# Antibody Fv variants against PA4608

The target was the cyclic diguanosine monophosphate-binding protein PA4608 from Pseudomonas aeruginosa.

Target sequence: MSDQHDERRRFHRIAFDADSEILQGERRWEVLLHDVSLHGILVGQPQDWNGDPQRPFEARLYLGLDVLIRMEISLAWARDGLLGFECQHIDLDSISHLRRLVELNLGDEELLERELALLVSAHDD

Starting Fv, numbered sequentially along each chain: VH: QVQLVQSGAEVKKPGSSVKVSCKASGGNFSLYTFHWVRQAPGQGLEYLGYIIPLFETINYNEKFKGRVTITADKSTSTAYMELSSLRSEDTAVYYCARDPIFRREGTFEYWGQGTMVTVSS VL: DVVMTQSPLSLPVTLGQPASISCRSSQSLLRNSSIYFLYWFQQRPGQSPRRLIYKVSNRDSGVPDRFSGSGSGTDFTLKISRVEAEDVGVYYCMQAGQGPSTFGQGTKLEIK

In silico complex, binder last:
Amino acid sequence: MSDQHDERRRFHRIAFDADSEILQGERRWEVLLHDVSLHGILVGQPQDWNGDPQRPFEARLYLGLDVLIRMEISLAWARDGLLGFECQHIDLDSISHLRRLVELNLGDEELLERELALLVSAHDD
Amino acid sequence: QVQLVQSGAEVKKPGSSVKVSCKASGGNFSLYTFHWVRQAPGQGLEYLGYIIPLFETINYNEKFKGRVTITADKSTSTAYMELSSLRSEDTAVYYCARDPIFRREGTFEYWGQGTMVTVSS
Amino acid sequence: DVVMTQSPLSLPVTLGQPASISCRSSQSLLRNSSIYFLYWFQQRPGQSPRRLIYKVSNRDSGVPDRFSGSGSGTDFTLKISRVEAEDVGVYYCMQAGQGPSTFGQGTKLEIK
């Protein structure tokens, strides 16, 4: 029996292409979104990347005309032209939208509720 | 193949209502924004509003607020636009259009064939 | 509402010559970012509109490379390097970044 229940499988990633940016203070970078999960995001490193890895960032994912997913994120790693960010905080409207996206991709509401519960417990900091 | 097939032409009297349908094929219906646009004879394009079925988000151009109702039925992959209290100025071709909510290509990627609505006494 | 103003409204062009259509917005089209939600559509006689250019300068699939878009801030341009007979129709710019989406008045391109 292979071990297919490691911790990385608890955070389902959604691969899609949405208009996305990363902000830090007054700095803003348009980024290529590779995937997003309840835990974080993976983006392509922008041309003029000079973000301070010791300070938090904000991700903004634009869906449709009026739908915005906002995440407070921290840089977890940078390699091979990619930036991996870990989600530190996500507001209720953004969680609601992301929940519907995850539900669509998983097809299993019980897995969705478990993933959301993990995010909420991290939010109690 | 992406297709948006709209209901047929209608002739209506002033004061009545019309409901235009837009049946979508290709892709997951919930992952798109559905827009409604109209064009009076010989005139330009005028935006009415949109719906995003996945998020249950509906938005109307304020000019039409109170007269336009936009809905969607996921089970039939069909978007609807209903315009009430019709006047002769509402005579136009009504278009639906759609775009994916995730795609960088953005808005109004595919258009329906249009539905002529004629309002006359 | 953002007002989109096209110029010219009527554009007679000789076959093979360039054409240029201007679109000006009443306010900046940035949506809290560096992304401009500015689009160009072509409507041939008797047909539904067709998207040509998305986000200022990106050609849609199947659009000939004689079409190009440019601009920033409030000023945007659609260019056709060499007009062909099938280019006859009305061209619309549209913004989708702020409030209700709004279209320019349209530019009718005709062959002289």

Binding was never measured; every structure and outcome here is a computed prediction.

## Design 1: VH N59K + VL S101W

VH N59K + VL S101W left predicted binding as poor as that of the starting Fv, which remained the baseline. The mutations added a positive charge to CDR-H2 and a large aromatic ring to CDR-L3. Neither Fv could be placed reliably on the target, so there were no contacts to compare.

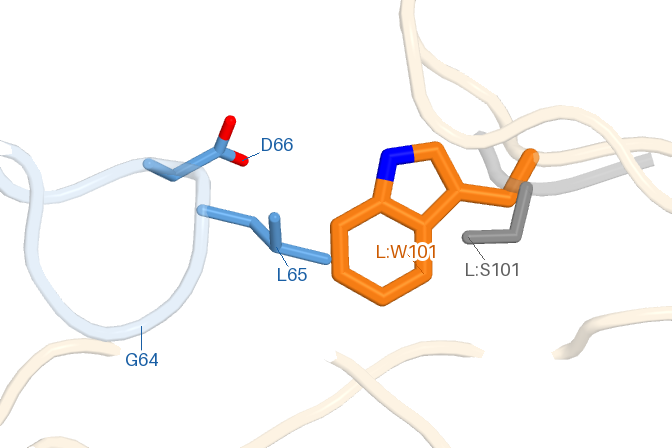
VL S101W is shown with the old side chain in gray, the new one in orange, and target Gly64, Leu65 and Asp66 in blue. Only one of the repeated predictions is pictured each time, with dashes for its possible hydrogen bonds; the text goes by what most predictions agree on, which may be fewer bonds.

## Design 2: VL S33R

With VL S33R, predicted binding was unchanged. A long, positively charged side chain replaced a small hydroxyl in CDR-L1, but the Fv still had no dependable position on the target. VL Ser33 was kept.

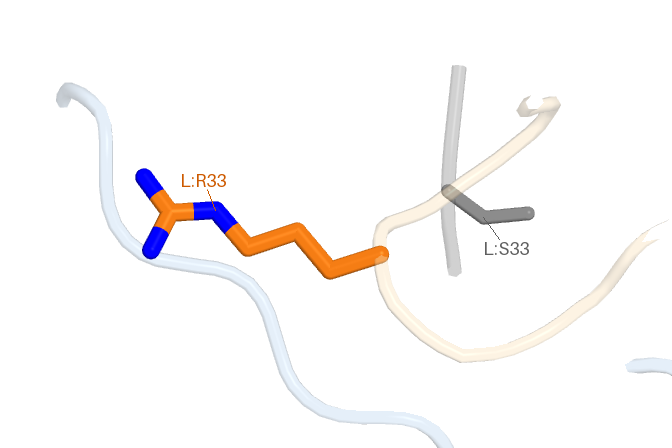
VL S33R is shown with the old binder laid onto the new pose and no target residue near enough to draw.

## Design 3: VH E56Q + VL N32Y

VH E56Q + VL N32Y performed as poorly in silico as the baseline. Removing a negative charge from CDR-H2 while adding an aromatic ring to CDR-L1 left the interface undefined, and both mutations were dropped.

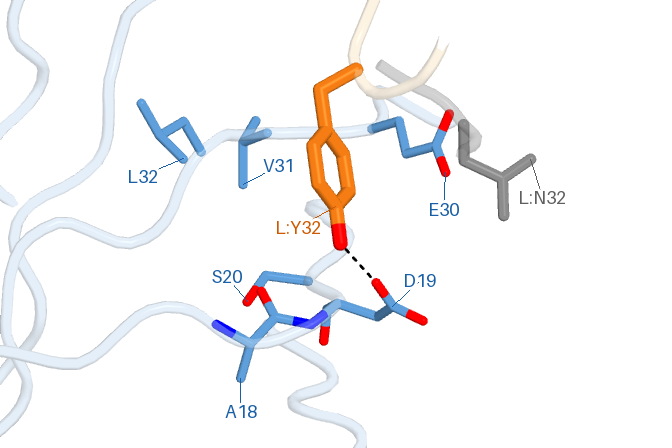
VL N32Y is shown near target Ala18, Asp19, Ser20 and Glu30, with the old binder laid onto the new pose.

## Design 4: VH I101V + VL N32Q

Predicted affinity stayed low with VH I101V + VL N32Q. Both mutations were conservative, trimming a hydrophobic side chain in CDR-H3 and lengthening an amide in CDR-L1. No credible complex emerged, and the baseline stood.

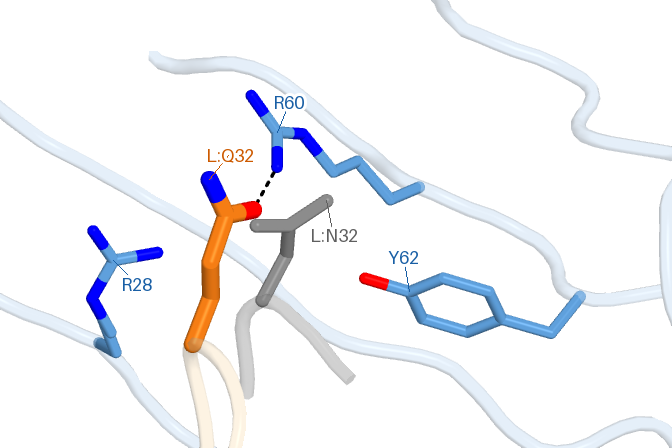
VL N32Q is shown with target Arg28, Arg60 and Tyr62.

## Design 5: VH T57L + R104K

VH T57L + R104K was predicted neither to strengthen nor to weaken binding. Leucine made CDR-H2 more hydrophobic, while lysine preserved the positive charge in CDR-H3. The placement of the Fv remained uncertain, and neither mutation was retained.

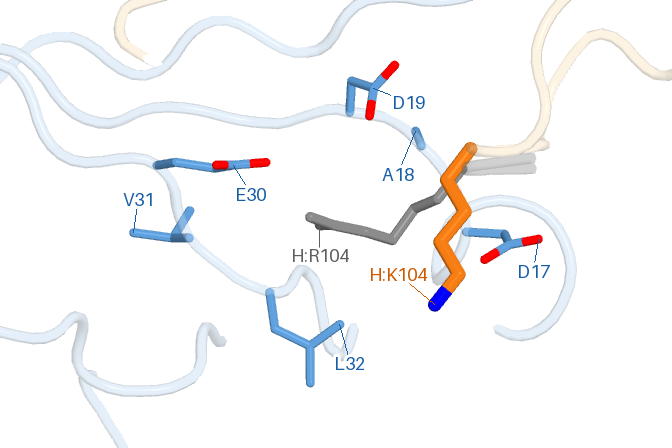
VH R104K is shown with target Asp17, Ala18, Asp19, Glu30, Val31 and Leu32.

## Design 6: VH R104V

VH R104V made no difference to the poor predicted binding. This time the CDR-H3 charge was removed in favor of a short, branched hydrocarbon, again without yielding a defined interface. VH Arg104 stayed.

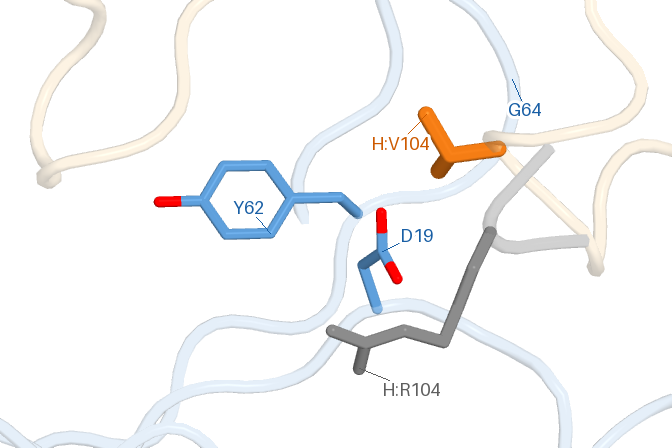
VH R104V is shown near target Asp19, Tyr62 and Gly64, with the old binder superimposed on the new pose.

## Design 7: VL N32D

Predicted binding was unchanged by VL N32D. Aspartate added a negative charge to CDR-L1 with little change in shape, but the modelled complex was too uncertain to assign it a partner. The starting Fv remained the baseline.

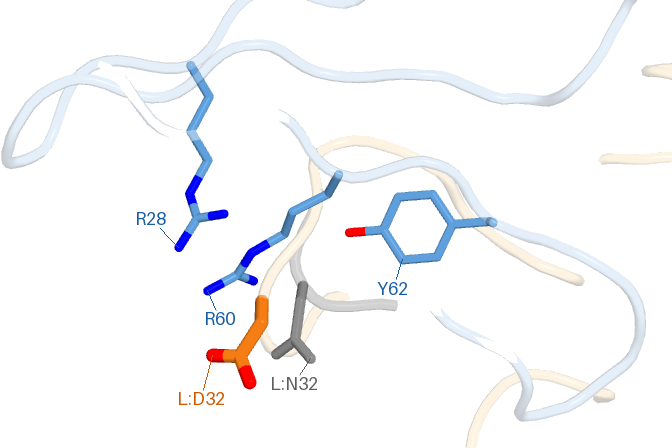
VL N32D is shown with target Arg28, Arg60 and Tyr62.

## Design 8: VH F55Q + R104Y

VH F55Q + R104Y fared no better in silico than the baseline. CDR-H2 lost an aromatic ring, and CDR-H3 gained one in place of a charge. The Fv still did not settle on the target, and the pair was set aside.

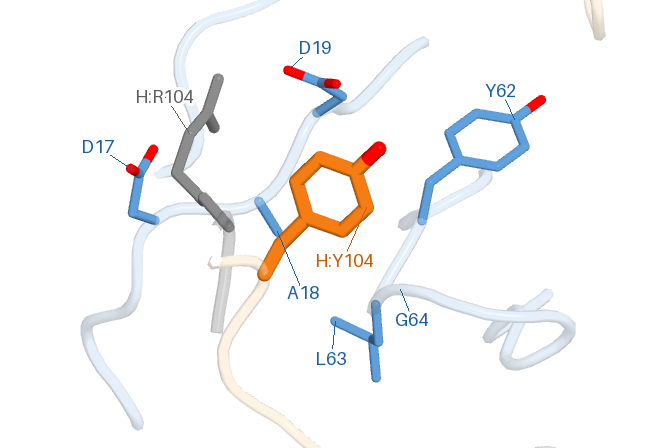
VH R104Y is shown near target Asp17 to Asp19 and Tyr62 to Gly64, with the old binder laid onto the new pose.

## Design 9: VH F34Y + E56D

With VH F34Y + E56D, predicted affinity remained equally low. The first mutation added a hydroxyl in CDR-H1, and the second shortened an acidic side chain in CDR-H2. No trustworthy contacts resulted, and the baseline was kept.

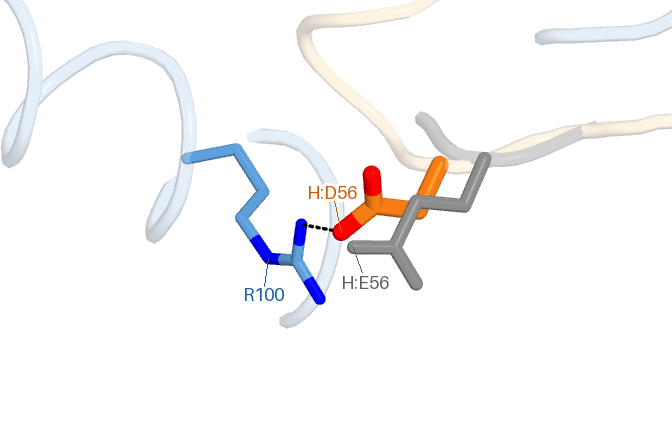
VH E56D is shown with target Arg100.

## Design 10: VH F102Y

VH F102Y left predicted binding unchanged and was not adopted. Tyrosine preserved the bulky ring in CDR-H3 and added a hydroxyl at its tip. With either ring, the orientation of the Fv was unresolved.

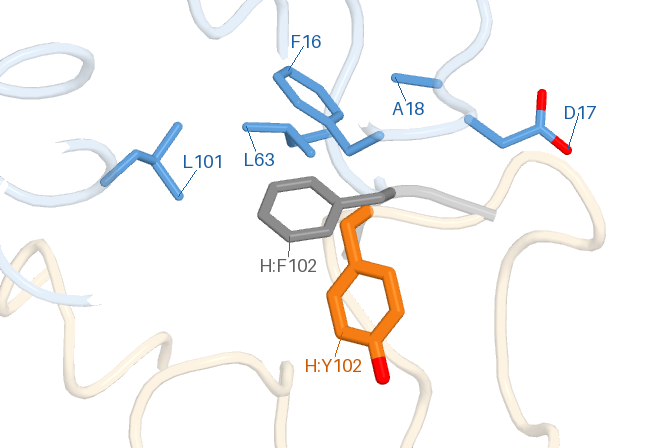
VH F102Y is shown with target Phe16, Asp17, Ala18, Leu63 and Leu101.

## Design 11: VH E56D + F102G

VH E56D + F102G was predicted to strengthen binding and became the baseline. The Fv now took up a defined position. In CDR-H2, VH Asp56 lay against Arg100 of a target helix and formed a salt bridge with it. In CDR-H3, the backbone of VH Gly102 hydrogen-bonded to the backbone of Leu63 in a target strand.

Main chains must come close to pair in this way, so removing the phenyl ring plausibly made room. VH E56D had not helped alongside F34Y in design 9, which points toward the glycine, but neither mutation was tested alone and both may have been needed.

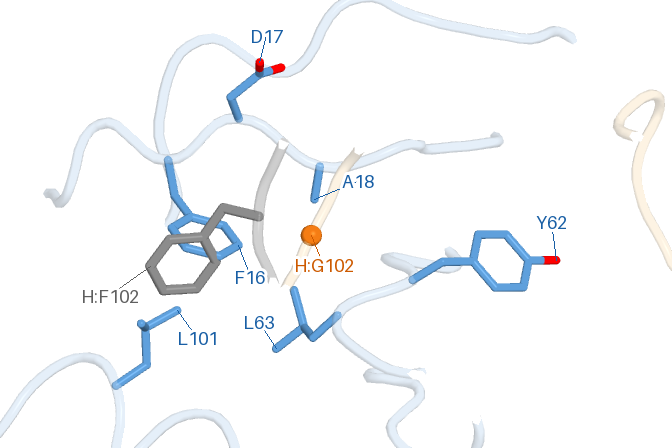
VH F102G is shown with target Phe16, Asp17, Ala18, Tyr62, Leu63 and Leu101.

## Design 12: VH F55Y + G102I

Predicted affinity fell sharply with VH F55Y + G102I, and the baseline was retained. VH Phe55 had nestled among target Leu63, Val67, His97 and Arg100, with its backbone hydrogen-bonded to that arginine, while VH Gly102 had paired with the target Leu63 backbone. After the mutations, the Fv could no longer be placed reliably.

A tyrosine hydroxyl may have been hard to accommodate in that partly hydrophobic site, and branched isoleucine may have held the main chains apart. Either could account for the loss.

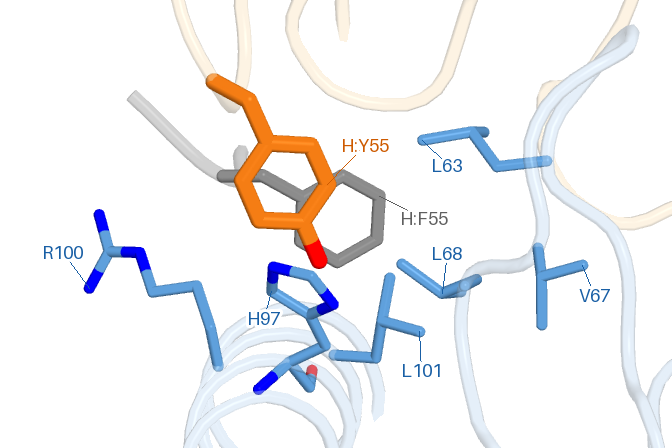
VH F55Y is shown with target Leu63, Val67, Leu68, His97, Arg100 and Leu101.

## Design 13: VH N59H + VL S34Y

Predicted binding was essentially unchanged with VH N59H + VL S34Y, so neither was carried forward. VH Asn59 had hydrogen-bonded to target Asp66, which histidine only grazed. In CDR-L1, VL Ser34 had hydrogen-bonded to target Glu30; tyrosine instead rested against that residue and bonded to the backbone of target Ser20.

Nearby, VL Arg31 gained hydrogen bonds to the target backbone at Gly64 and Leu65, and packed against the latter. Gains and losses may have offset each other.

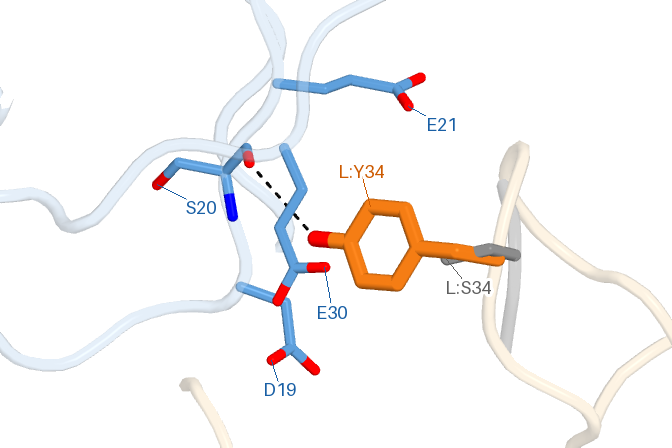
VL S34Y is shown with target Asp19, Ser20, Glu21 and Glu30.

## Design 14: VL S101P

VL S101P was predicted to stabilize the complex and joined the baseline. Neither serine nor proline at this CDR-L3 position made lasting contact with the target, and the changes appeared in VH. VH Phe55 gained packing against target Leu101, while VH Arg104 formed a salt bridge with target Glu21 and a hydrogen bond from its backbone to target Asp19. VH Tyr50 lost its packing against target Asp66.

The benefit therefore seems indirect. Proline restricts the backbone and may have shaped CDR-L3 in a way that seated the VH loops better.

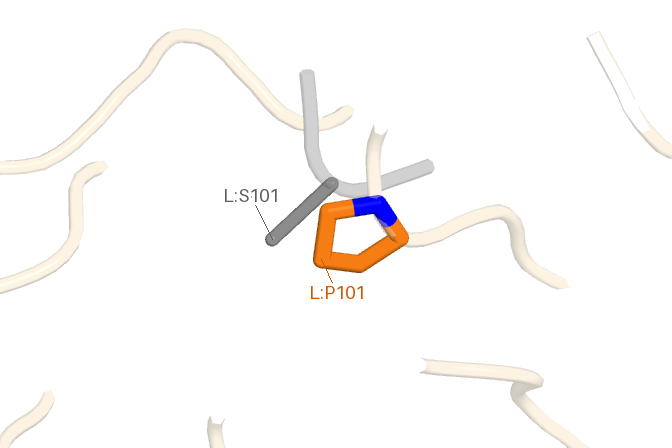
VL S101P is shown with no target residue close enough to draw.

## Design 15: VH G102Y + R103L

VH G102Y + R103L underperformed the baseline in silico by a wide margin and was discarded. VH Gly102 had made main-chain hydrogen bonds with the backbone of target Asp19 and Leu63. VH Arg103 had paired likewise with target Gly64 and formed a salt bridge with target Asp17. The mutant had no well-defined binding mode.

Leucine could not replace the salt bridge, and tyrosine probably crowded the backbone pairing. Crowding would fit the poor results with phenylalanine, tyrosine and isoleucine at VH position 102, although this design did not separate it from the lost charge.

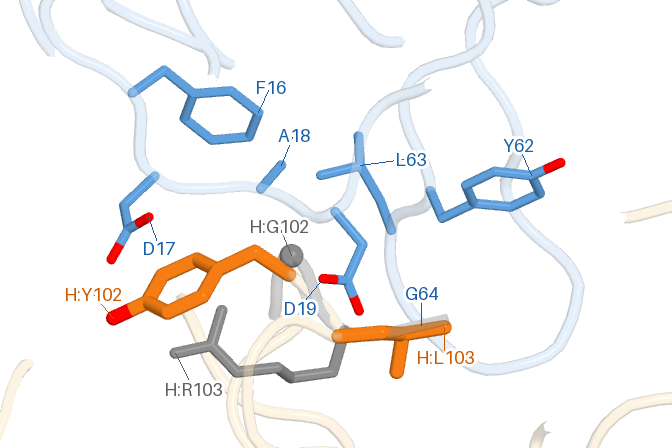
VH G102Y + R103L is shown with target Phe16 to Asp19 and Tyr62 to Gly64.

## Design 16: VH G106I + VL N32D

Predicted affinity rose with VH G106I + VL N32D, and both entered the baseline. In CDR-H3, VH Gly106 had only brushed Leu65 in a target loop, whereas isoleucine supplied a hydrophobic side chain that packed against it. VL Asn32 had made marginal contact with target Glu21; aspartate lay against target Arg28 and formed a salt bridge, though it also put a negative charge near Glu21.

VL N32D alone had done nothing in design 7, perhaps because a salt bridge could help only once the Fv was seated. The gain here could have come from either mutation or both. VH Arg103 also acquired a hydrogen bond to the target Asp17 backbone.

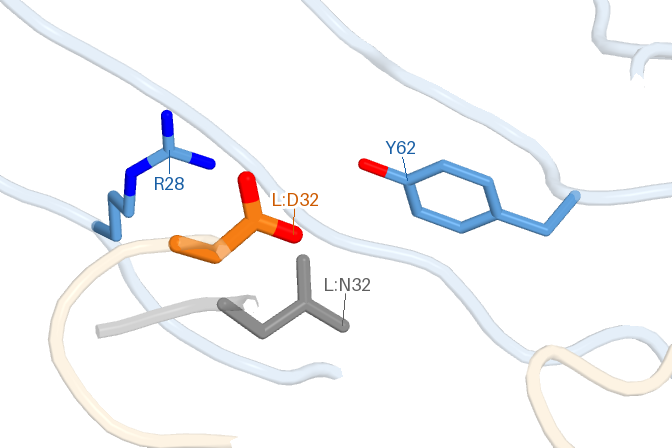
VL N32D is shown near target Arg28 and Tyr62, with the old binder superimposed on the new pose.

## Design 17: VH S30L + E105A

VH S30L + E105A left predicted binding about the same, and the baseline held. In CDR-H1, leucine merely skimmed target Leu104, as serine had. In CDR-H3, VH Glu105 had no persistent partner, and alanine scarcely reached target Asp19.

Elsewhere, VL Asp32 was no longer close to target Glu21, and gained a salt bridge with target Arg60 and a backbone hydrogen bond to target Arg28. VL Ser33 also packed against that Arg28. These seemingly favorable contacts did not explain the flat result.

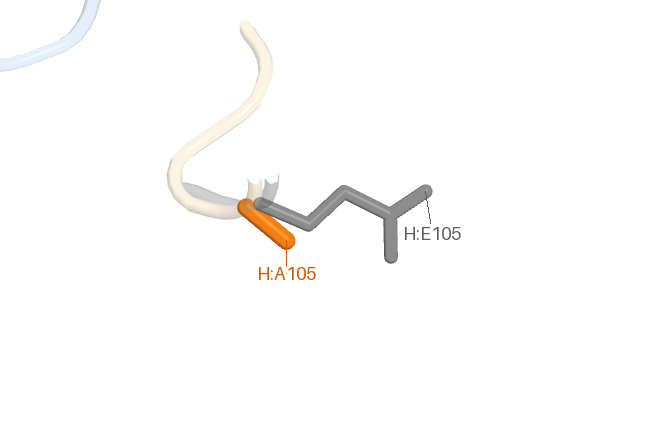
VH E105A is shown with no target residue within drawing range.

## Design 18: VH P53H + E105A

VH P53H + E105A roughly matched the baseline in silico and was not kept. VH Pro53 in CDR-H2 had made no consistent contact, and histidine only just reached target Arg100. VH position 105 had no steady partner before or after.

VH Tyr50 gained packing against target Val67, as did VL Pro101 against target Leu65, and framework residue VH Lys74 no longer sat near the like charge of target Arg100. These shifts brought no clear predicted benefit.

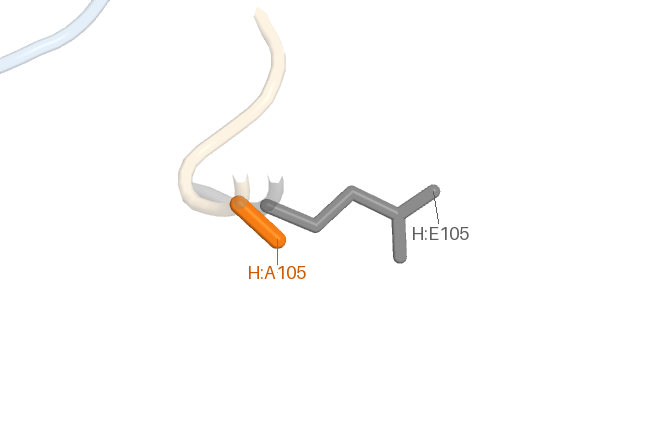
VH E105A is shown without target residues, none being near enough to draw.

## Combined mutations: VH E56D + F102G + G106I and VL N32D + S101P

Design 16 was the best overall. It far outperformed the starting Fv in silico, although its interface was predicted with only moderate confidence.

Final Fv: VH: QVQLVQSGAEVKKPGSSVKVSCKASGGNFSLYTFHWVRQAPGQGLEYLGYIIPLFDTINYNEKFKGRVTITADKSTSTAYMELSSLRSEDTAVYYCARDPIGRREITFEYWGQGTMVTVSS VL: DVVMTQSPLSLPVTLGQPASISCRSSQSLLRDSSIYFLYWFQQRPGQSPRRLIYKVSNRDSGVPDRFSGSGSGTDFTLKISRVEAEDVGVYYCMQAGQGPPTFGQGTKLEIK

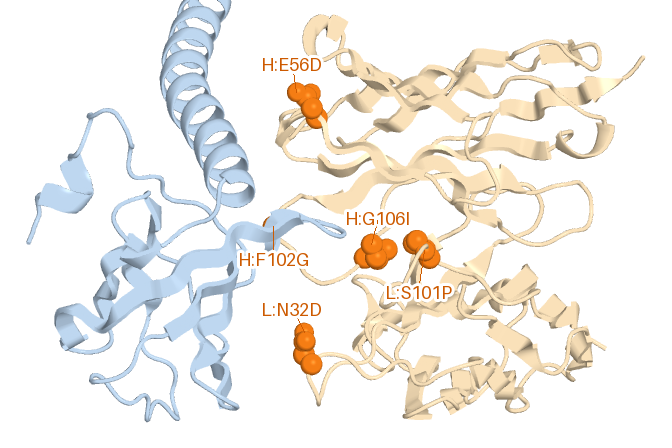
The whole final complex is shown with the target in pale blue, the binder in pale orange, and side chains that differ from the start as orange spheres.

## What the predictions favored against PA4608

The predictions favored a CDR-H3 that came close enough to pair with the target backbone at Asp19 and Leu63, with glycine at VH position 102. Beside it, positive side chains suited an acidic stretch: VH Arg103 met target Asp17, and VH Arg104 met target Glu21 while lying against target Asp19 and Tyr62. Hydrophobic residues flanked this segment, with VH Ile101 on target Phe16 and VH Ile106 on target Leu65.

In CDR-H2, the favored surface was largely hydrophobic with an acidic edge. VH Phe55 spanned target Leu63 and Val67 and the helix bearing His97, Arg100 and Leu101. VH Ile52 and Thr57 covered target Val67, VH Leu54 lay along the helix, and VH Asp56 paired with target Arg100. From CDR-H1, VH Leu31 reached target Leu104.

The preferred VL contributed an acid at position 32 facing target Arg28, and a proline at position 101 that appeared to act indirectly. That proline was the only retained mutation whose predicted benefit was isolated.

The predictions argued chiefly against bulk at VH position 102. They also suggested caution in replacing VH Phe55 or Arg103, though both large losses included a mutation of VH Gly102. Designs that changed peripheral VH positions 30, 53 and 105 made little difference, even when they relieved the like-charge pairing of VL Asp32 with target Glu21 or of VH Lys74 with target Arg100.